# Reshaping a minibinder against a MarR-type helix-turn-helix protein

The target is an HTH marR-type domain-containing protein from Bacillota, possibly a single domain of it.

Target sequence: MFERDQIKVHGFTTSQCYCLLELRNKDGMPMNDLSVKMNLNSSTMTRIVDTLVRDGYIDREKDQQDRRIVIVKLTAKGEASANELSQHLDAYYSNILSHLPVGEIDEVFRSVSHLIAAFEKANPNCC

Starting minibinder, 63 residues: MSKKQQIAMDLLEGMIGLRRGRLSKNPDANWLVKIMKKLYPKKFKKLMKEVDKLVEKMEKASQ

Structure prediction before any mutation:
Amino acid sequence: MFERDQIKVHGFTTSQCYCLLELRNKDGMPMNDLSVKMNLNSSTMTRIVDTLVRDGYIDREKDQQDRRIVIVKLTAKGEASANELSQHLDAYYSNILSHLPVGEIDEVFRSVSHLIAAFEKANPNCC
Amino acid sequence: MSKKQQIAMDLLEGMIGLRRGRLSKNPDANWLVKIMKKLYPKKFKKLMKEVDKLVEKMEKASQ
């Protein structure tokens, strides 16, 4: 809930923000790989990328070795926005978590270990 | 489900997604993983070894 409000301050939808963050500090990515990483179908991914290309955040080009592959990469504007988003959200969540007592953090990590053990007991044939 | 149980479920979900190289559909899971890795890297790394084993078992069971 609060993450969406922090993203809106920078003028992006949640999907646009995650798209920028997935491409951040990379030499480009095939659009199909981006769709898999984003857990989105290709038509939805295309709409998000189209908007970001139009607004100057993403460049799109065909791969030189296989022109059926579309490579997407952040522009300089896109990298600057992705860096700002990343820093802002990291600071926001780090500040929230810094107010938790240290013992409660240990309990969270221990609870995840217990959940893993519970999943393994519920699915004994997977082992 | 208590808030602590929900946080633990979200963290596990996000760590599975990180291991599989894809975002969870739960945005709280995605950010919780990033922040816990940044703030508590030693505890995160230790727990990630358990998550790695779980994912490997899940992938074998789905053959």
């Amino acid at each position: 809930m609060f993450e969406r409000d922090q993203i809106k301050v920078h003028g992006f939808t949640t999907s646009q923000c995650y798209c920028l963050l997935e491409l951040r500090n990379k030499d480009g990515m095939p659009m199909n790989d981006l769709s898999v990483k984003m857990n989105l179908n290709s038509s939805t991914m295309t709409r998000i990328v189209d908007t970001l290309v139009r607004d100057g955040y993403i460049d799109r080009e065909k791969d030189q070795q296989d022109r059926r592959i579309v490579i997407v990469k952040l522009t300089a504007k896109g990298e600057a926005s992705a860096n700002e988003l990343s820093q802002h959200l990291d600071a926001y969540y780090s500040n929230i978590l810094s107010h938790l007592p240290v013992g409660e953090i240990d309990e969270v990590f221990r609870s995840v270990s217990h959940l893993i053990a519970a999943f393994e007991k519920a699915n004994p044939n997977c082992c | 489900m208590s808030k602590k149980q929900q946080i633990a479920m979200d963290l596990l979900e996000g760590m599975i997604g990180l291991r599989r190289g894809r975002l969870s559909k739960n945005p709280d899971a995605n950010w919780l993983v990033k922040i816990m890795k940044k703030l508590y890297p030693k505890k995160f790394k230790k727990l990630m070894k358990e998550v790695d084993k779980l994912v490997e078992k899940m992938e074998k069971a789905s053959q």

The binder has three helices. Helix 1 lays Ile7, Leu11 and Leu12 along the target's Val108, Val112, Leu115 and Ile116. The following loop reaches target Lys37 and Met38, and helix 2 faces target Tyr18, Tyr93 and Leu97. Helix 3 runs past target Phe109, with salt bridges from Lys43 to target Asp106 and from Lys57 to target Glu120.

All structures and binding effects here are computed, not measured. Each mutant is made from, and compared with, the best design so far, called the working design. Replacements always refer to the binder.

## Ser24Ala/Lys57Tyr

Loop residue Ser24 has no stable partner, while Lys57 pairs with target Glu120 and touches target Cys127. The predicted effect of this mutant is to improve binding, and it becomes the working design.

Tyr57 trades the salt bridge for contact with target Phe119, Asn123, Asn125 and Cys126. Ala24 stays clear of the target, so the ring's broad surface is the likelier contributor, though neither replacement is tested alone.

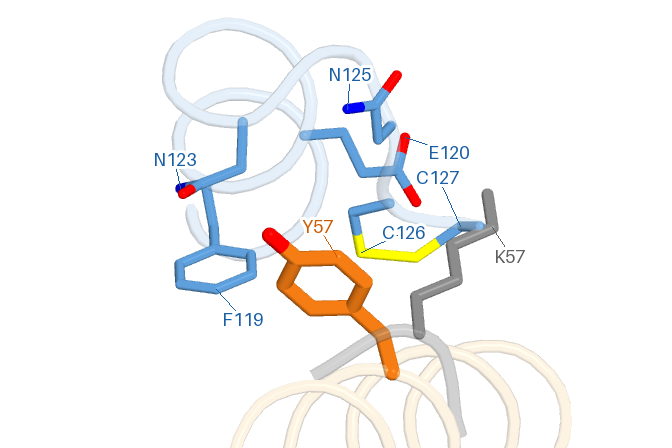
Lys57Tyr near target Phe119, Glu120 and Cys126, with the old side chain gray, the new one orange and target residues blue. Dashes in these pictures mark polar contacts in a single prediction; the discussion ignores those that don't recur across predictions.

## Pro27Lys/Val51Trp

Pro27, opening helix 2, grazes target Glu3, Thr14 and Tyr18; Val51, in helix 3, grazes target Ile116. On this prediction, the pair would weaken binding, so it is dropped.

Lys27 meets target Thr14 and Tyr18, and Trp51 leans on target Ile116. However, binder Leu12 loses that same isoleucine, suggesting that the bulky tryptophan displaces existing packing.

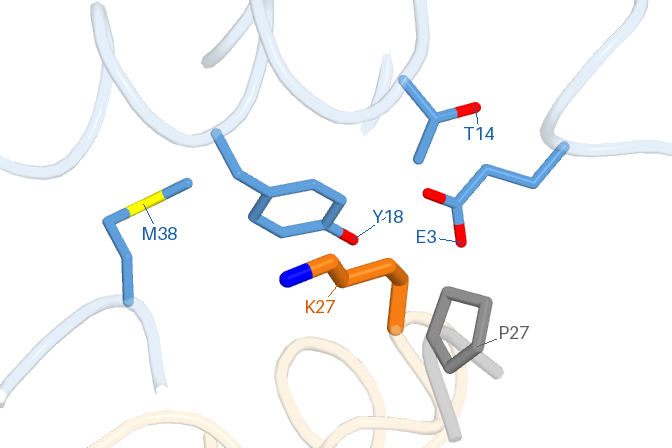
Pro27Lys beside target Glu3, Thr14, Tyr18 and Met38.

## Lys25Gly/Leu39Ile

Loop residue Lys25 brushes target Asn39, and Leu39, ending helix 2, rests on target Leu97. This mutant is predicted to bind more loosely and is set aside.

Gly25 has no lasting contact, and Ile39 only skims target Ser94 and Leu97. Glycine may loosen the loop, or isoleucine's branch near the backbone may suit this helix end poorly.

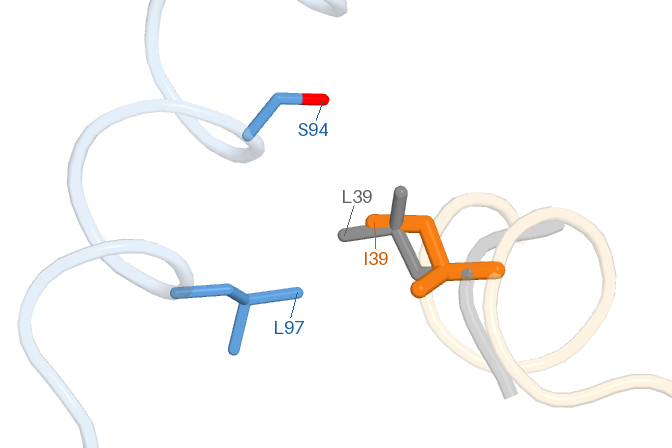
Leu39Ile beside target Ser94 and Leu97.

## Lys3Leu/Trp31Glu/Tyr57Lys

Lys3, in helix 1, has no regular partner. Trp31, in helix 2, touches target Tyr18, Leu21, Ser86, Leu89, Asp90 and Tyr93, while Tyr57 lies against target Phe119 and Cys126. The computed effect is a large improvement in binding, and all three replacements carry forward.

Leu3 finds target Phe2. Glu31 hydrogen-bonds to target Tyr18 and still touches target Leu89 and Tyr93, and Lys57 restores the salt bridge to target Glu120. Binder Asp28 also gains a hydrogen bond to the backbone of target Phe2. Engaging the target's N-terminus may explain the gain, but the credit cannot be divided.

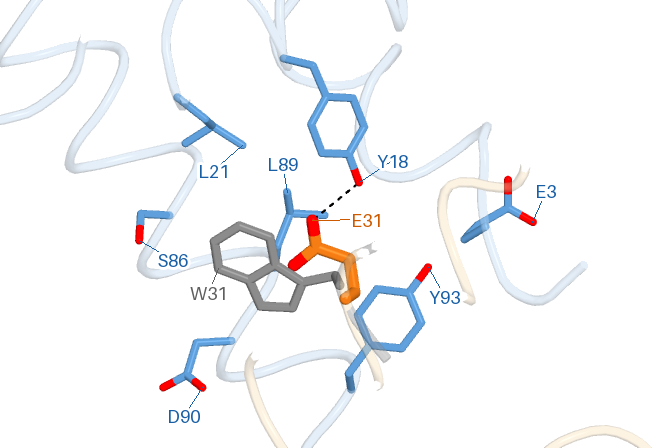
Trp31Glu among target Tyr18, Leu21, Leu89, Asp90 and Tyr93.

## Asp28Ile/Phe44Ile

Asp28, in helix 2, hydrogen-bonds to target Tyr93 and the backbone of target Met1, Phe2 and Glu3. Phe44, in helix 3, just reaches target Phe109. By this prediction, binding would be much weaker, and the working design stays.

Ile44 sits against target Phe109, but Ile28 keeps only a nonpolar contact with target Tyr93. Its side chain cannot hydrogen-bond, so the lost network is a plausible cost.

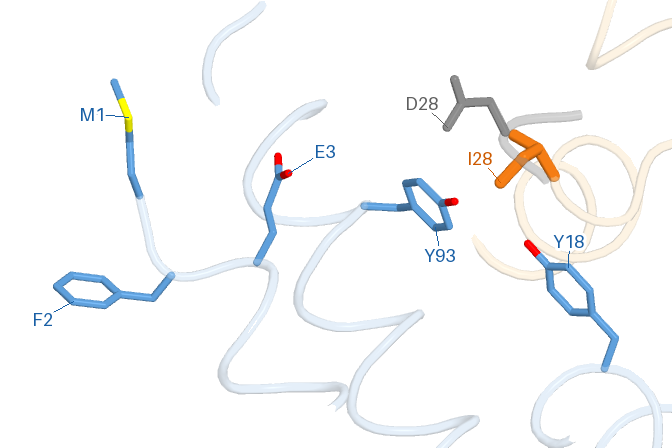
Asp28Ile near target Met1, Phe2, Glu3 and Tyr93.

## Asp10Ile/Phe44Asp

Asp10, in helix 1, skims target Met1, and Phe44 skims target Phe109. This pair is expected to bind far more loosely and is not kept.

The model finds no reliable bound arrangement. Such light contacts hardly explain that; perhaps Phe44 supports the binder's own fold, a role a charged aspartate would fill poorly.

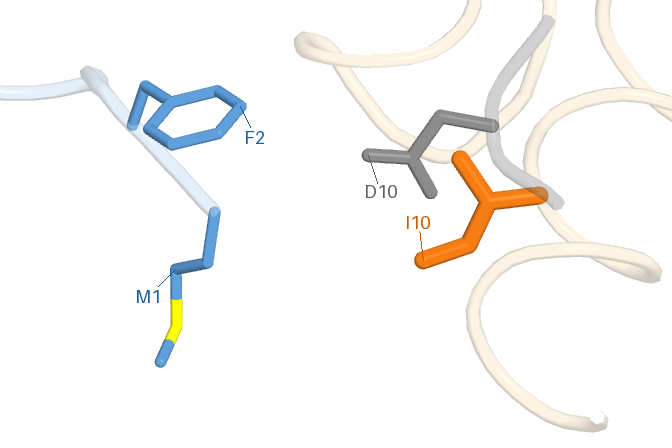
Asp10Ile, overlaid on the earlier design's pose, near target Met1 and Phe2.

## Leu39Val/Phe44Asp

Leu39 now only brushes target Leu97, as Phe44 does target Phe109. The predicted effect is a steep reduction in binding, so the mutant is discarded.

Its position on the target is uncertain. Phe44Asp, shared with the previous mutant, is the natural suspect, although valine may contribute.

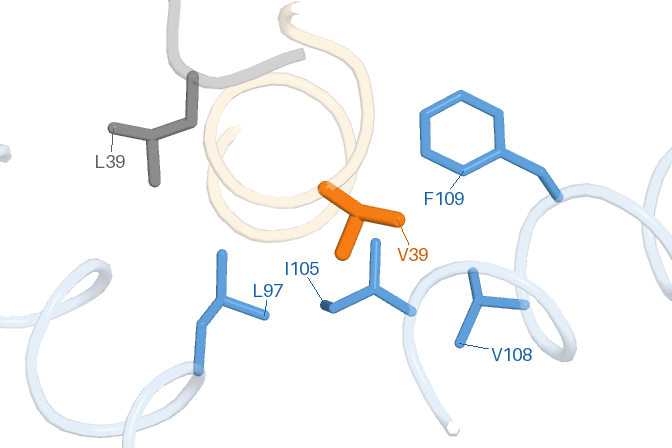
Leu39Val, overlaid on the earlier design's pose, near target Leu97, Ile105, Val108 and Phe109.

## Leu11Lys/Leu47Tyr/Leu54Phe

Leu11 contacts target Val112, Leu47 contacts target Phe109 and Val112, and Leu54 contacts target Ile116. In the model, these replacements would make binding far weaker, and none is kept.

No dependable complex emerges. A charge and two larger rings probably disrupt this closely fitted hydrophobic stripe.

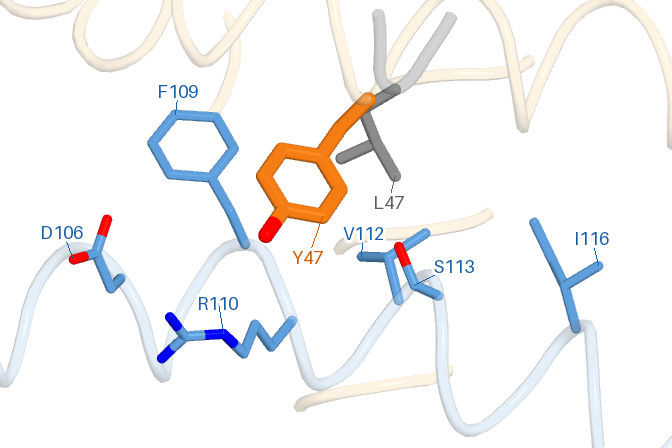
Leu47Tyr near target Phe109, Val112, Ser113 and Ile116.

## Asp28Glu/Glu50Tyr

Asp28 holds the target's N-terminal backbone and Tyr93, while Glu50, in helix 3, hydrogen-bonds to target Ser113. Predicted binding is much looser, leaving the working design unchanged.

The mutant cannot be placed with confidence. Glutamate keeps the charge at position 28, but its extra carbon may misplace the carboxylate. Losing Glu50's hydrogen bond could also matter.

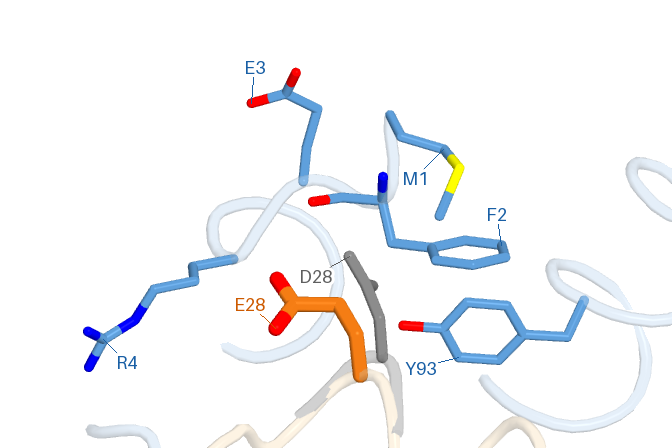
Asp28Glu near target Met1, Phe2, Glu3, Arg4 and Tyr93.

## Lys57Arg/Ala61Asn

Lys57 pairs with target Glu120 and touches target Cys127; Ala61, near the binder's C-terminus, touches target Cys126. The pair does essentially nothing to predicted binding and is not adopted.

Arg57 preserves the salt bridge, and Asn61 hydrogen-bonds to the backbone of target Asn125, while binder Arg22 loses its bond to target Asn39. This end of helix 3 appears tolerant.

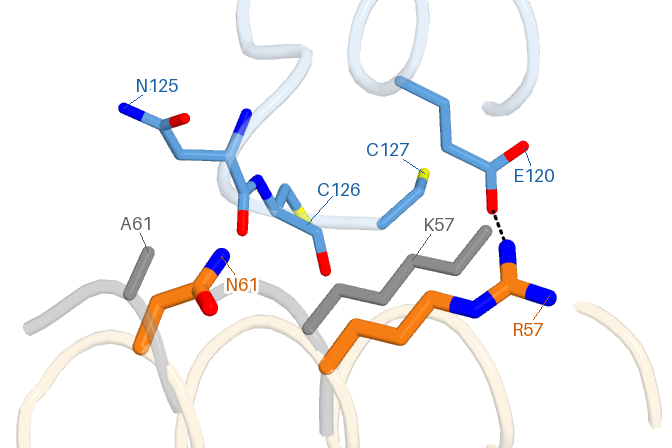
Lys57Arg/Ala61Asn near target Glu120, Asn125, Cys126 and Cys127.

## Ile7Arg/Leu54Ile

Ile7 nestles among target Phe2, Leu100 and Val108, and Leu54 meets target Ile116. On this prediction, binding would be far weaker, so both replacements are dropped.

Ile54 still meets target Ile116, but Arg7 finds no lasting partner, and binder Asp28 loses its bond to target Phe2. The hydrophobic cluster probably rejects a charged side chain.

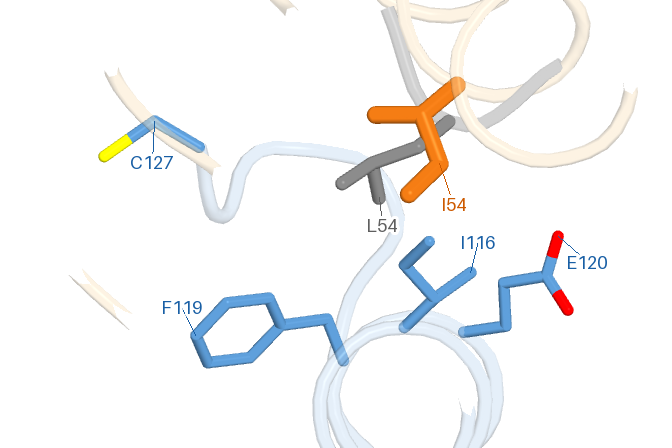
Leu54Ile near target Ile116, Phe119, Glu120 and Cys127.

## Leu32Ile/Leu39Lys

Both leucines lie in helix 2 and make only glancing contact with target Leu97. This mutant is predicted to bind more tightly and becomes the working design.

Ile32 settles against target Tyr93, while Lys39 has no stable partner, so position 39 apparently need not be hydrophobic. Helix 1 gains contacts with target Phe2, Leu97 and Phe109, hinting at better overall seating.

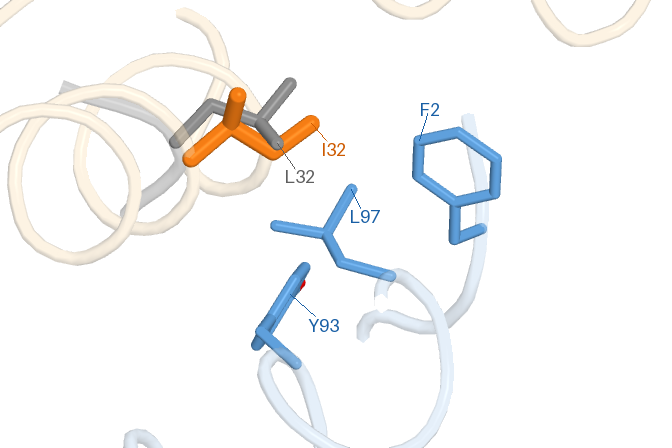
Leu32Ile near target Phe2, Tyr93 and Leu97.

## Pro27Glu/Met36Ser/Phe44Ile

Pro27 touches target Ile7 and Tyr18, Met36 spans target Leu97 and Phe109, and Phe44 grazes target Phe109. The computed effect is to reduce binding sharply, and the working design stands.

No convincing bound position is found. Serine is probably too small and polar to cover Met36's patch, though the other replacements could be just as costly.

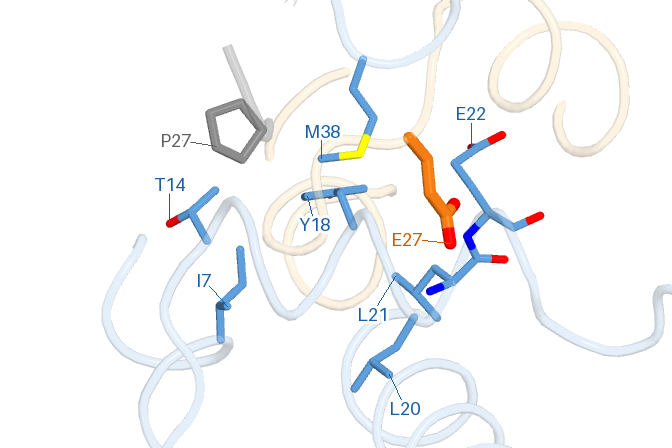
Pro27Glu, overlaid on the earlier design's pose, near target Ile7, Thr14 and Tyr18.

## Glu31Ala/Leu54Phe

Glu31 hydrogen-bonds to target Tyr18 and touches target Leu89 and Tyr93; Leu54 lies against target Ile116 and Phe119. The prediction is for much weaker binding, so neither is retained.

Ala31 keeps only target Tyr93, while Phe54 extends to target Glu120. Binder Arg22 and Leu23 lose contacts with target Asn39. The missing bond to Tyr18, crowding by the new ring, or both may be responsible.

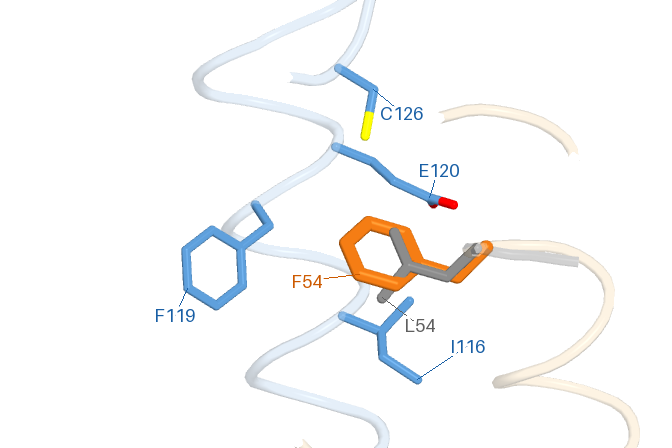
Leu54Phe near target Ile116, Phe119, Glu120 and Cys126.

## Asp10Tyr/Lys37Glu

Asp10 now brushes target Phe2, and Lys37, in helix 2, has no regular partner. Predicted binding is tighter, and both replacements enter the working design.

Tyr10 lies against target Phe2 and hydrogen-bonds to the backbone of target Met1, while Glu37 stays out of contact. Tyrosine's ring and hydroxyl plausibly secure the target's N-terminus, although the charge reversal may also help.

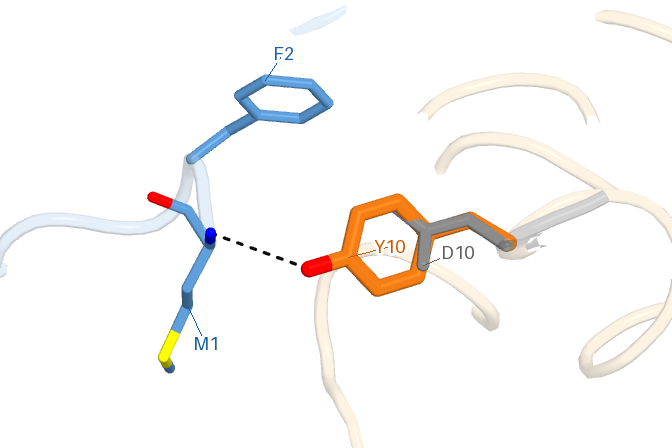
Asp10Tyr beside target Met1 and Phe2.

## Leu12Phe/Ile32Trp

Leu12 contacts target Val112, Leu115 and Ile116, while Ile32 now touches target Phe2. The modelled effect on binding is negligible, and the working design stays.

Phe12 adds target Phe119, and Trp32 reaches target Tyr93, Ile96 and Leu97. Meanwhile binder Leu3 and Ile7 lose target Leu100, so gains and losses may cancel.

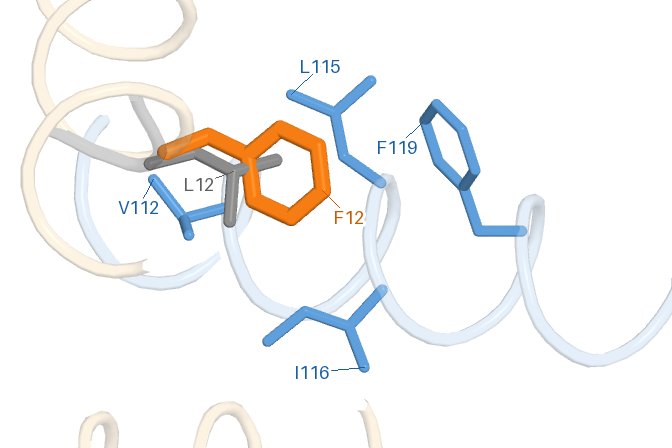
Leu12Phe among target Val112, Leu115, Ile116 and Phe119.

## Leu11Tyr/Leu47Met

Both leucines contact target Phe109 and Val112, and Leu47 also reaches target Ser113. On this prediction, the pair would weaken binding, so it is set aside.

Tyr11 and Met47 retain both hydrophobic partners, but Met47 loses target Ser113. These small changes explain little; leucine's shape may simply fit better.

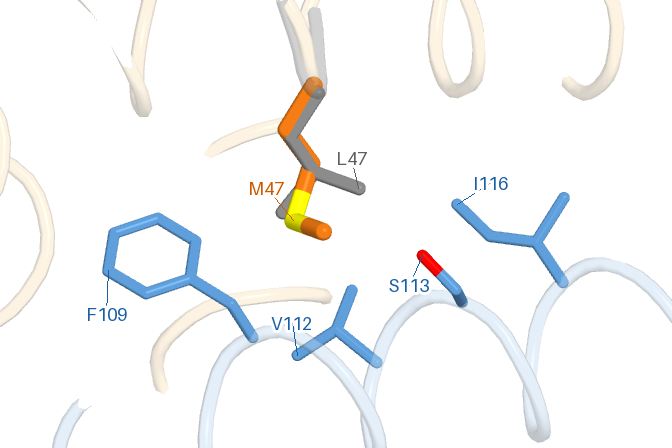
Leu47Met near target Phe109, Val112, Ser113 and Ile116.

## Asp28Leu/Lys43Glu

Asp28 hydrogen-bonds to target Tyr93 and the backbone of target Phe2 and Glu3. Lys43 pairs with target Asp106 and leans on target Phe109. This mutant is expected to bind far more loosely and is discarded.

The model gives no trustworthy complex. Leucine cannot make Asp28's side-chain hydrogen bonds, and Glu43 would probably repel target Asp106.

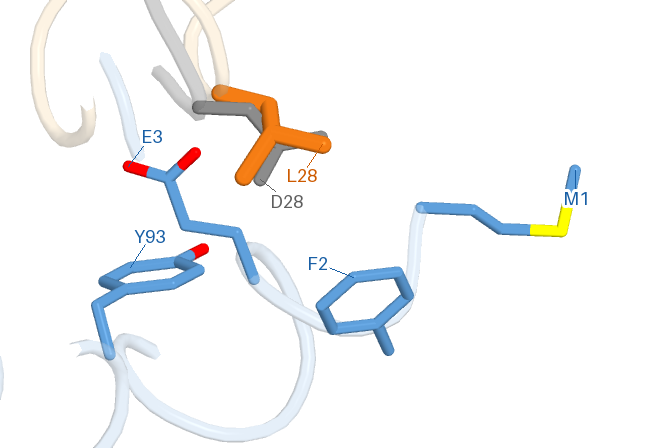
Asp28Leu near target Met1, Phe2, Glu3 and Tyr93.

## What this target wants from a binder

The best design carries Lys3Leu/Asp10Tyr/Ser24Ala/Trp31Glu/Leu32Ile/Lys37Glu/Leu39Lys. Its modelled interface is confident, and it is predicted to bind far better than the starting design.

Final sequence: MSLKQQIAMYLLEGMIGLRRGRLAKNPDANEIVKIMEKKYPKKFKKLMKEVDKLVEKMEKASQ

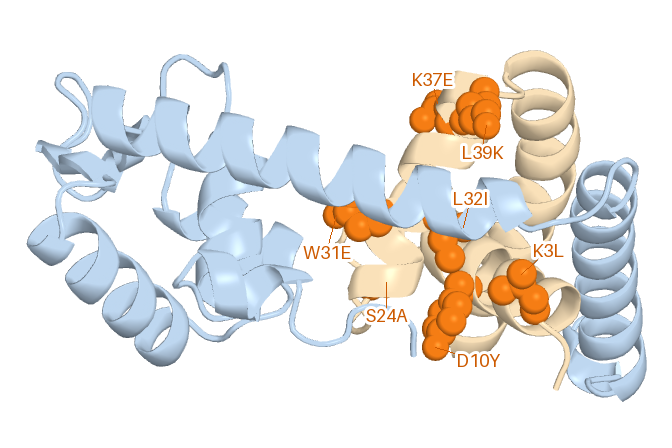
The final complex, with the target pale blue, the binder pale orange and side chains that differ from the start as orange spheres.

Since replacements always came in groups, each preference is an inference. The predictions favor a hydrophobic face of moderate side chains: binder Ile7, Leu11, Leu12, Met36, Leu47 and Leu54 covering target Leu97, Val108, Phe109, Val112 and Ile116. They also favor holding the target's N-terminus, with binder Leu3 and Tyr10 against its Phe2 and the short carboxylate of Asp28 bonded to its backbone.

The favored polar partners are binder Glu31 for target Tyr18, Lys43 for target Asp106 and Glu50 for target Ser113. Binder positions 12, 32 and 57 appear to accept some variety, and position 39 can be charged.

The predictions argue against charges at binder positions 7 and 11, larger rings at 11, 47, 51 and 54, and replacing Pro27 or Asp28. They also favor keeping Phe44, despite its slight contact with the target: every mutant lacking it is predicted to bind far worse.